Designing a minibinder for a Leeuwenhoekiella lipocalin-like protein

Our target is a lipocalin-like domain-containing protein from Leeuwenhoekiella, and the sequence here may be just one domain of it: MYRFSFKSVNLLLGVLVLLTSCLEVKEDDRYPYTQDELMGAWETEIPLHQDEWTGITGVDLQANNQATIHLVDMSGAHEYTGSWEASGTQDLKVMEFSYDLKIEYTDPEMTRIHLGNVYVKDDQLVFSSSKLTLHKQE

We begin with this 78-residue minibinder: MNELLEKVKEKFNYGDKGKYVYFPEIEIAAVIPPNSENSQIIVAYYYKGEIHLVQISIYADKHFSEEEVKEILKNLTQ

Computed backbone of the complex, before any changes:
């Protein structure tokens, strides 16, 4: 179904209520990013305290859904290769989660999956509900 | 000591800063790393007789209850 971002008061005056299947509850305002819009190398600035961050420090989102992921954890800095997808859904059973970005990669013993609502602003890729802001690299 | 929980602690030893949990009903052990804003969870489970690890990170405004976390883990590891 095509999403209607109906902010038009005219349509709420009931003309279409007689002919529509339901009144639209508040439309979400997510922008579905394309691969071209997210593709590129993104990396975070240096963390203020080295021992206080565990997570992604950079991603290189490449053609053909290929990705390089830079990550820091308790054992140090790592680089992985994996895959990514722009805009999709993941059934979490308790909800269907609509993500803007999915990143998946494997080290020899572990699969890692990141599902994110993100937005792009001023050459920054920002992940919702986290401290993760990545800056576009040249 | 539970073998799954041992595996999680062996690879991801956050000491007292990590939130370790074991779900016996679904045979999953997990840790929430410190400084991850509780959106990240690392789990260990059995698959075809071997212990597998997966890290799942969800960056959303939704707060998940423990029961929701169990169901998510069950769905993603099946």
């Amino acid at each position: 179904m095509y999403r209607f971002s109906f902010k038009s008061v005219n349509l709420l005056l009931g003309v279409l209520v007689l002919l529509t299947s339901c009144l639209e509850v508040k439309e979400d305002d997510r922008y579905p990013y394309t691969q071209d819009e997210l593709m590129g190398a993104w990396e975070t600035e240096i963390p203020l305290h080295q021992d206080e961050w565990t997570g992604i420090t950079g991603v290189d989102l490449q053609a053909n859904n290929q990705a390089t992921i830079h990550l820091v954890d308790m054992s140090g800095a790592h680089e992985y290769t994996g895959s990514w997808e722009a805009s999709g859904t993941q059934d979490l059973k308790v909800m269907e989660f609509s993500y803007d970005l999915k990143i998946e990669y494997t080290d020899p013993e572990m699969t890692r999956i990141h599902l994110g609502n993100v937005y792009v602003k001023d050459d920054q890729l920002v992940f919702s509900s986290s401290k993760l802001t990545l800056h576009k690299q040249e | 000591m539970n073998e799954l929980l041992e595996k999680v602690k062996e690879k991801f030893n956050y000491g007292d800063k990590g939130k370790y949990v074991y779900f016996p009903e679904i045979e999953i052990a997990a840790v929430i790393p410190p400084n991850s804003e509780n959106s990240q969870i690392i789990v260990a489970y059995y698959y075809k007789g071997e212990i597998h690890l997966v890290q799942i990170s969800i960056y959303a405004d939704k707060h998940f209850s423990e029961e929701e976390v169990k169901e998510i883990l069950k769905n993603l590891t099946q």

Every structure you meet here, and every effect on binding, is a computed prediction rather than a measurement.

Let's look at the site. The binder's fourth strand runs along the target strand from Thr111 to Asn117, with binder residues Leu53, Gln55, Ser57 and Tyr59 making backbone hydrogen bonds to it. The Tyr59 side chain lies against the target's His114, Gly116, Phe127 and Ser130. At one end of this pairing, the binder's Lys11 forms a salt bridge with Glu109, and its Phe12 touches Met110. Alongside, the binder's Ile58, Phe64 and Ile72 meet a hydrophobic target loop carrying Val94, Met95 and Phe97.

Each round mutates the best design so far, which we call the reference, and is judged against it.

Round 1. We start with Asn38His and Asn75Ser, and the design ranks higher. Neither asparagine has a steady contact with the target. Now His38, in a loop, brushes the target's Asp51, while Ser75, in the second helix, grazes its Lys93, Val94 and Met95. These are faint contacts, and the binder also takes a different pose, so we cannot credit either mutation alone. Both go into the reference.

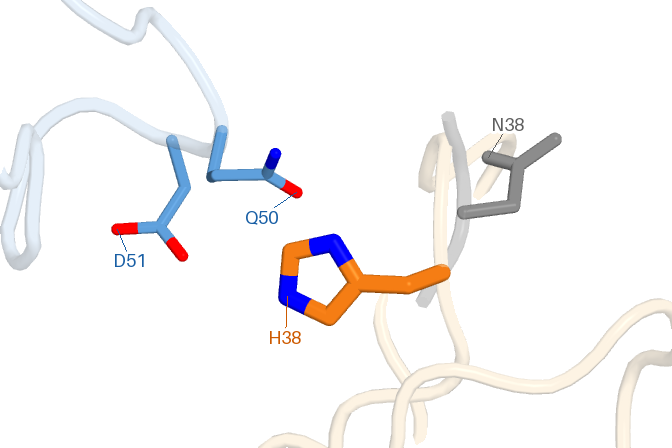
Asn38His near the target's Gln50 and Asp51, with the old side chain gray, the new one orange and target residues blue. Dashes in these pictures mark polar contacts in a single prediction; only those that persist from model to model count as bonds in the text.

Round 2. Phe12Leu with Leu53Gln makes binding less likely, by the model. The smaller leucine at loop position 12 loses the phenylalanine's contact with the target's Met110. Gln53 keeps the backbone hydrogen bond to Thr111, which needs no particular side chain. The pose shifts, and the binder's Val54, Ile58 and Ile72 lose hydrophobic contacts, though others form. Lost packing is a plausible cause, but either mutation could be responsible. We keep neither.

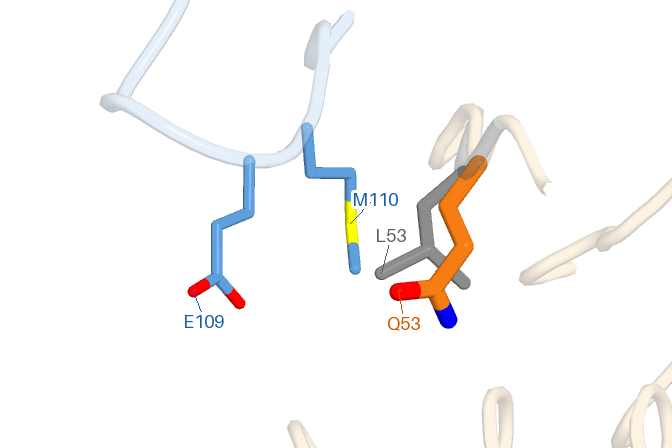
Leu53Gln beside the target's Glu109 and Met110, with the old binder laid onto the new pose.

Round 3. With Ser75Gly, the ranking is essentially unchanged. Glycine gives up the serine's light touch on the target's 93 to 95 stretch, and the pose shifts, trading some packing for contacts that include the salt bridge from binder Lys11 to Glu109. The serine side chain apparently contributes little. It stays in the reference.

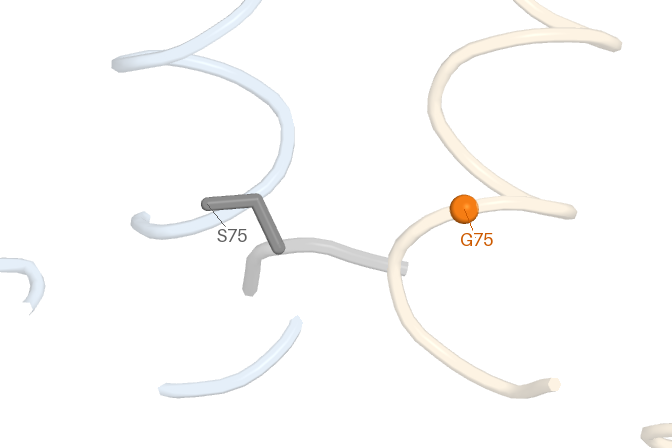
Ser75Gly, with the old binder laid onto the new pose and no target residue close enough to draw.

Round 4. Next comes Ile58Asp, which ranks far lower. In the reference, Ile58 sits on the pairing strand and rests against the target's Tyr99. With aspartate, the model cannot place the binder with confidence. A carboxylate is costly to shield from water and is a poor strand former, so it may disturb both the packing and the strand. Isoleucine stays.

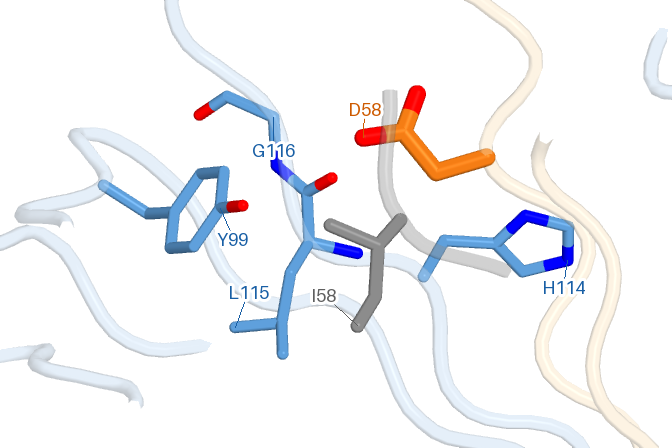
Ile58Asp near the target's Tyr99, His114, Leu115 and Gly116, with the variant laid onto the earlier pose.

Round 5. His63Asp gives a design that the model finds more likely to bind. Neither residue at this loop position holds a steady contact with the target. What changes is the pose: the binder's Ile58 moves from the target's Tyr99 to Phe97, and its Tyr59 settles against His114. Aspartate often suits turns and may help shape this loop, though that is only an inference. Asp63 is carried forward.

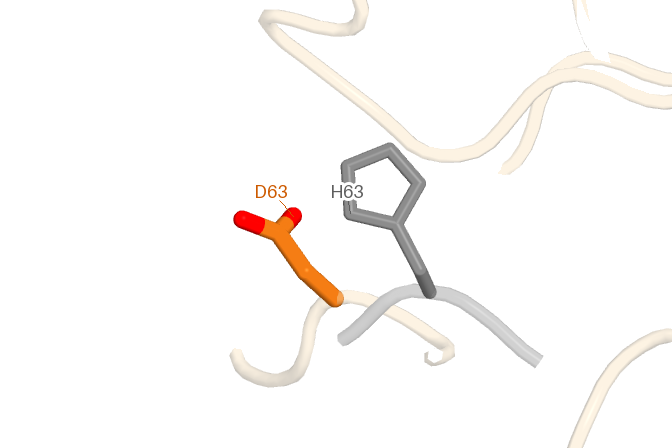
His63Asp, with no target residue near enough to be drawn.

Round 6. Now Val43Arg, and the ranking rises sharply. Position 43 is on the binder's third strand, and neither valine nor arginine makes a steady target contact. As the pose shifts, the binder's Leu76 gains a contact with Ile113, and its Gln55 loses one with Met110. The target is acidic overall, so an added positive charge might help, but the contacts do not explain a gain this large. Arg43 joins the reference.

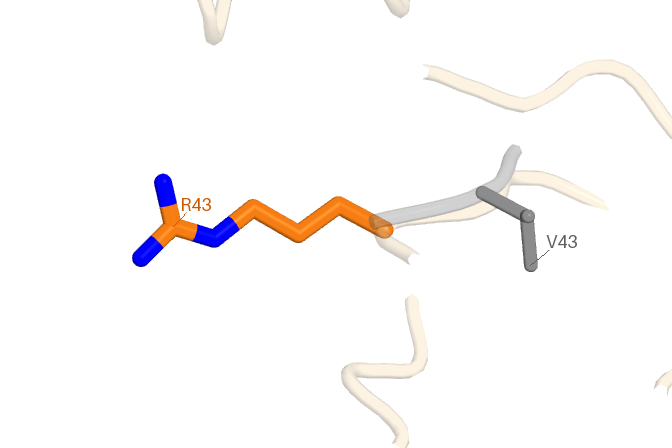
Val43Arg, with no target residue within drawing range.

Round 7. Val54Glu and Ile72Ser together leave the design much less likely to bind, by the model. In the reference, Val54 on the pairing strand leans against the target's Thr111 and Ile113, and Ile72 on the second helix meets its Val94. The variant has no reliable pose. Replacing nonpolar side chains with a charge and a small hydroxyl probably undermines this hydrophobic face, though we cannot divide the blame. Both mutations are dropped.

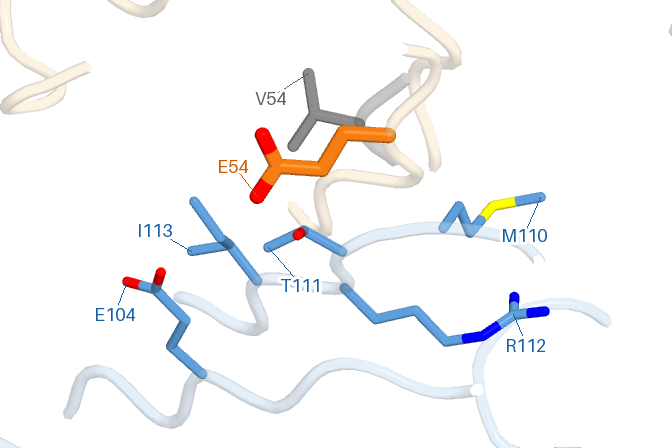
Val54Glu near the target's Thr111, Arg112 and Ile113, with the variant laid onto the earlier pose.

Round 8. Leu76Asn, on its own, ranks lower. Leu76, near the end of the second helix, touches the target's Ile113, and the polar asparagine finds no steady partner. The pose shifts, and binder Val54 also loses Ile113, while new contacts elsewhere fail to compensate. This suggests that leucine's fit against Ile113 helps seat the binder, and we retain it.

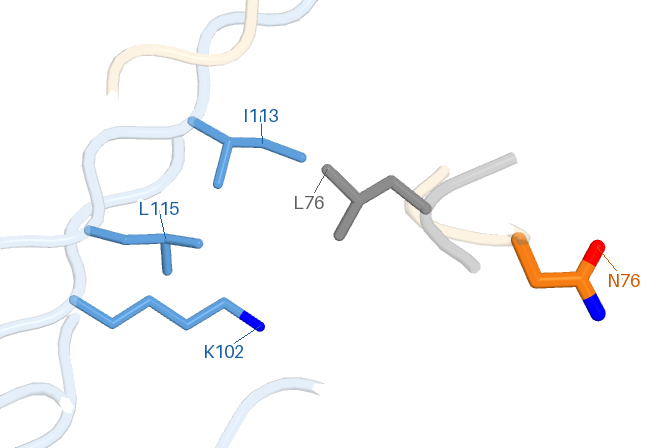
Leu76Asn near the target's Lys102, Ile113 and Leu115.

Round 9. For Gln55Leu with Tyr59Arg, the ranking falls a long way. Both positions lie on the pairing strand. In the reference, Gln55 makes backbone hydrogen bonds to the target's Thr111 and Ile113. Tyr59 hydrogen-bonds to His114, Leu115 and Ser129, and fits against His114, Gly116, Phe127 and Leu132. No trustworthy pose emerges for the variant. A flexible, charged arginine seems a poor substitute for that ring, but Leu55 may contribute too. The reference stands.

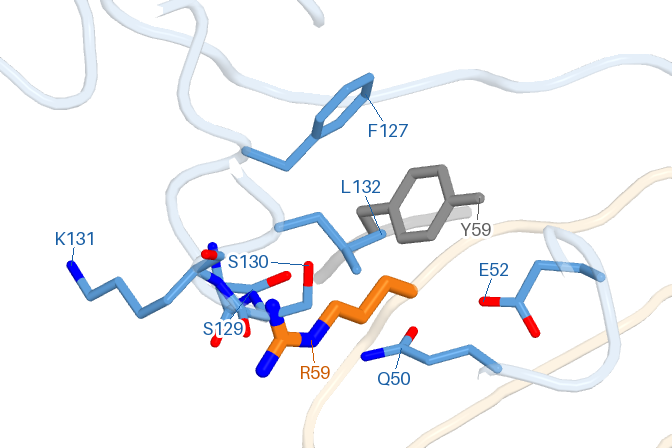
Tyr59Arg near the target's Phe127, Ser129, Ser130 and Leu132, with the variant laid onto the earlier pose.

Round 10. The mutation is Ser39Met, and by the model, binding becomes far less likely. Ser39, in a loop, only skims the target's Gln50, and methionine makes no steady contact. So small a change at the interface does not account for the drop. Perhaps the loop needs a small or polar residue for its own shape. We stay with serine.

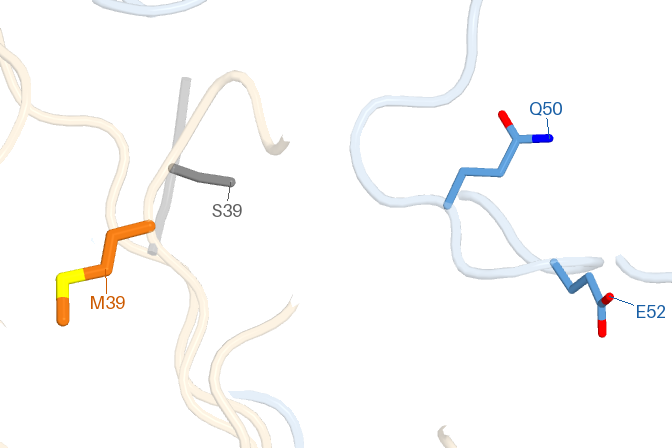
Ser39Met near the target's Gln50 and Glu52.

Round 11. Val54Tyr paired with Tyr59Met ranks below the reference. Tyr54 still touches the target's Thr111 and Ile113. Met59 keeps Gly116, Phe127 and the backbone bond to Leu115, and reaches Glu52 and Trp53, but it loses His114, Leu132 and Ser129. The shifted pose brings some new contacts, while binder residues Lys11, Phe12 and Leu76 lose their partners. Extra bulk at 54 or the missing ring at 59 could explain the result. Neither mutation is kept.

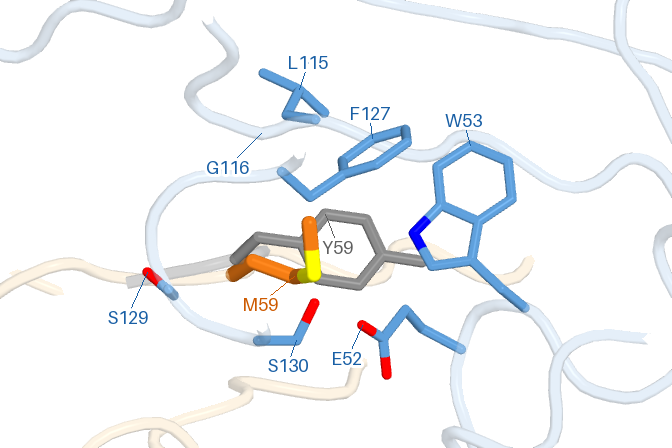
Tyr59Met among the target's Glu52, Trp53, Gly116 and Phe127.

Round 12. With Ile56Leu and Leu76Phe, the design ranks much lower. On the pairing strand, Leu56 makes fuller contact with the target's Ile113 than isoleucine does. Phe76, however, leaves Ile113 for Gln90 and Leu92. The pose shifts, pulling binder Val54 off Thr111 and Ile113, and Tyr59 off Phe127. Both new residues are hydrophobic, so shape appears to matter here as well, though the pair hides which one fits badly. We discard both.

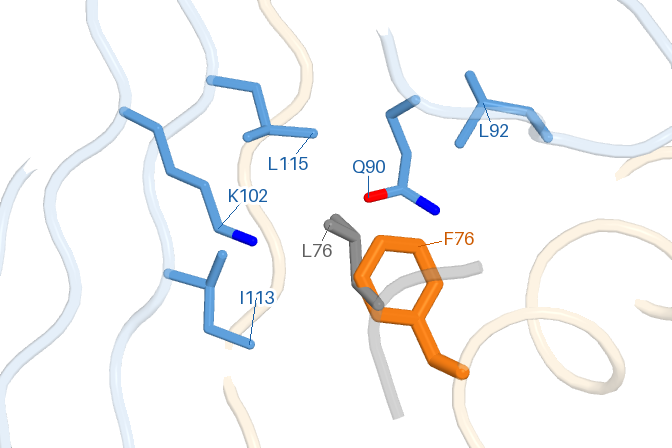
Leu76Phe near the target's Gln90, Leu92 and Ile113.

Round 13. Glu68Tyr and Glu71Arg leave the ranking about where it is. Both glutamates, on the second helix, lie against the target's Met95. Their replacements both touch Phe97, with Tyr68 also hydrogen-bonding to Tyr99 and Arg71 forming a salt bridge with Glu96. Meanwhile binder Phe64 loses Phe97, and Tyr59 loses its bond to Ser129. The gains and losses may simply cancel, and the glutamates remain.

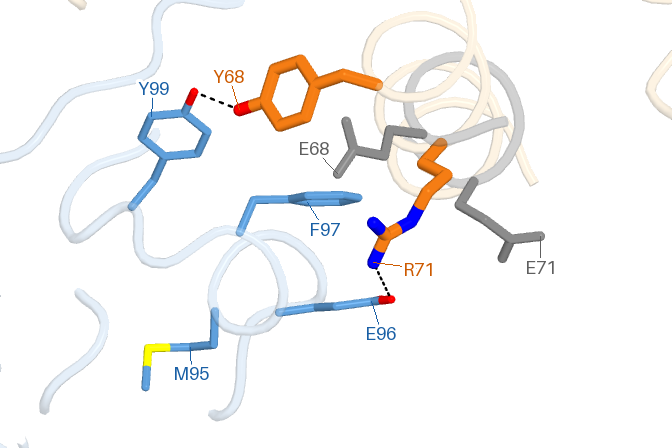
Glu68Tyr and Glu71Arg beside the target's Met95, Glu96, Phe97 and Tyr99.

Round 14. Take Val54Asn with Phe64Tyr: the model rates this design far less likely to bind. Asn54 holds the target's Thr111 but lets go of Ile113, and Tyr64, in a loop, loses the phenylalanine's contact with Phe97. The binder's Lys11 salt bridge and Leu76 packing also disappear. Each mutation adds polarity at a hydrophobic contact, so either could hurt. This is the third paired change involving Val54 to rank lower, which is suggestive without isolating it. The reference is unchanged.

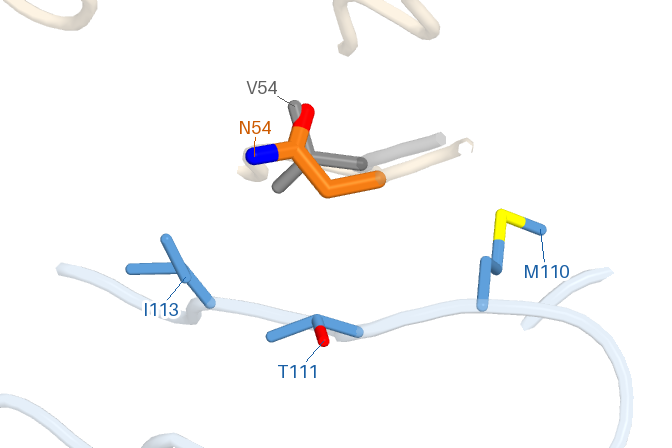
Val54Asn beside the target's Met110, Thr111 and Ile113.

Round 15. Ile41Lys with Ile56Arg ranks far below the reference. Ile41, on the third strand, barely reaches the target's Asp51, and Ile56 just brushes its Ile113. The model finds no convincing pose for the variant. Since these isoleucines touch the target so lightly, they may mainly support the binder's own sheet, a job that long, charged side chains could do poorly. Both isoleucines stay.

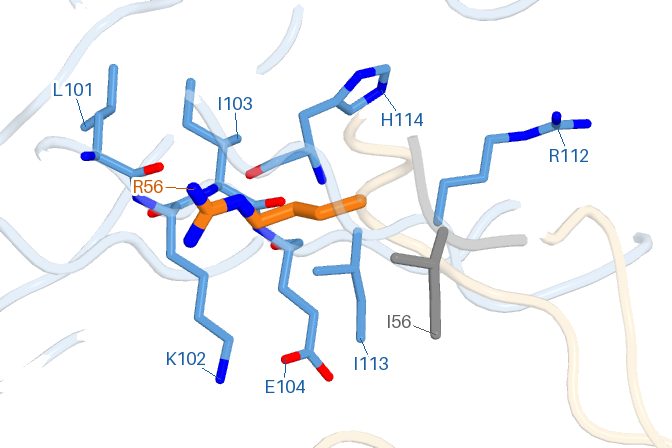
Ile56Arg near the target's Lys102, Glu104 and Ile113, with the variant laid onto the earlier pose.

Round 16. Glu71Phe makes no appreciable difference to the ranking. Phenylalanine lies against the target's Met95, just as glutamate does. Together with the arginine variant, this suggests that the position tolerates quite different chemistry and gains little from added hydrophobicity. We keep Glu71.

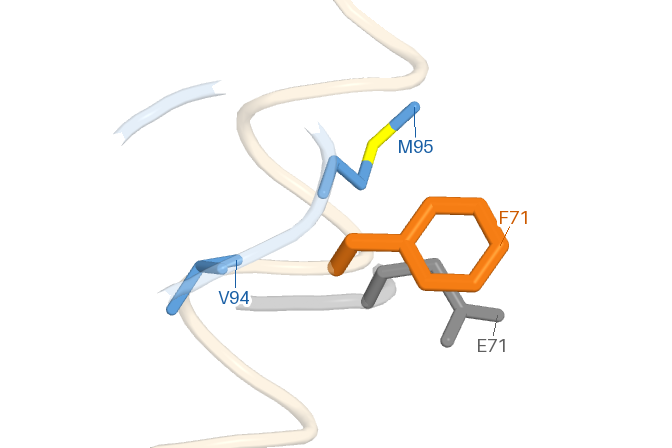
Glu71Phe beside the target's Val94 and Met95.

The best design overall is therefore the one from round 6, carrying Asn38His, Val43Arg, His63Asp and Asn75Ser. It ranks far above the start, and its interface is predicted with confidence. Here is its sequence: MNELLEKVKEKFNYGDKGKYVYFPEIEIAAVIPPNSEHSQIIRAYYYKGEIHLVQISIYADKDFSEEEVKEILKSLTQ

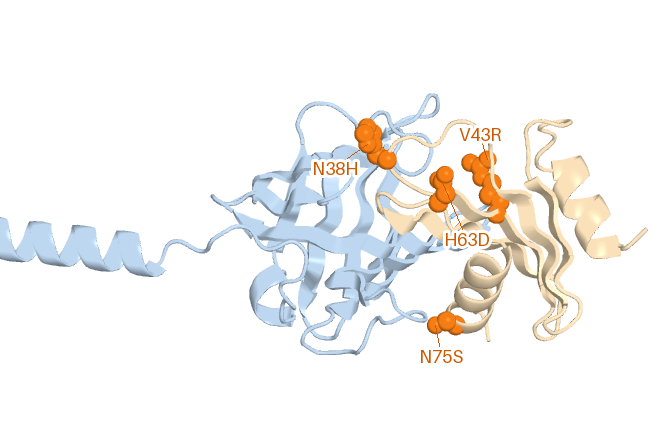
The whole final complex, with the target pale blue, the binder pale orange and the side chains that differ from the start as orange spheres.

So what does this target want? The predictions favor a binder strand, here residues 53 to 59, paired backbone to backbone with the target's Thr111, Ile113 and Leu115. They favor tyrosine at binder position 59, against the target's His114, Gly116, Phe127 and Leu132, and medium-sized aliphatic residues at 54 and 76, against Ile113. On the flanks, the best design sets Phe64 and Ile72 against the target's hydrophobic loop, and Phe12 and Lys11 against its Met110 and Glu109. Of these side chains, only Leu76 is tested alone, so the other preferences are less certain.

The predictions also favor Arg43 and Asp63, although neither has a steady target contact, and they allow latitude at binder positions 68, 71 and 75. They argue against aspartate at 58, asparagine at 76 and methionine at 39 and, more tentatively, against charges at 41, 54, 56 and 59 or extra bulk around the target's Ile113. Above all, they favor keeping the strand pairing and its close hydrophobic fit, since new contacts elsewhere do not make up for disturbing them.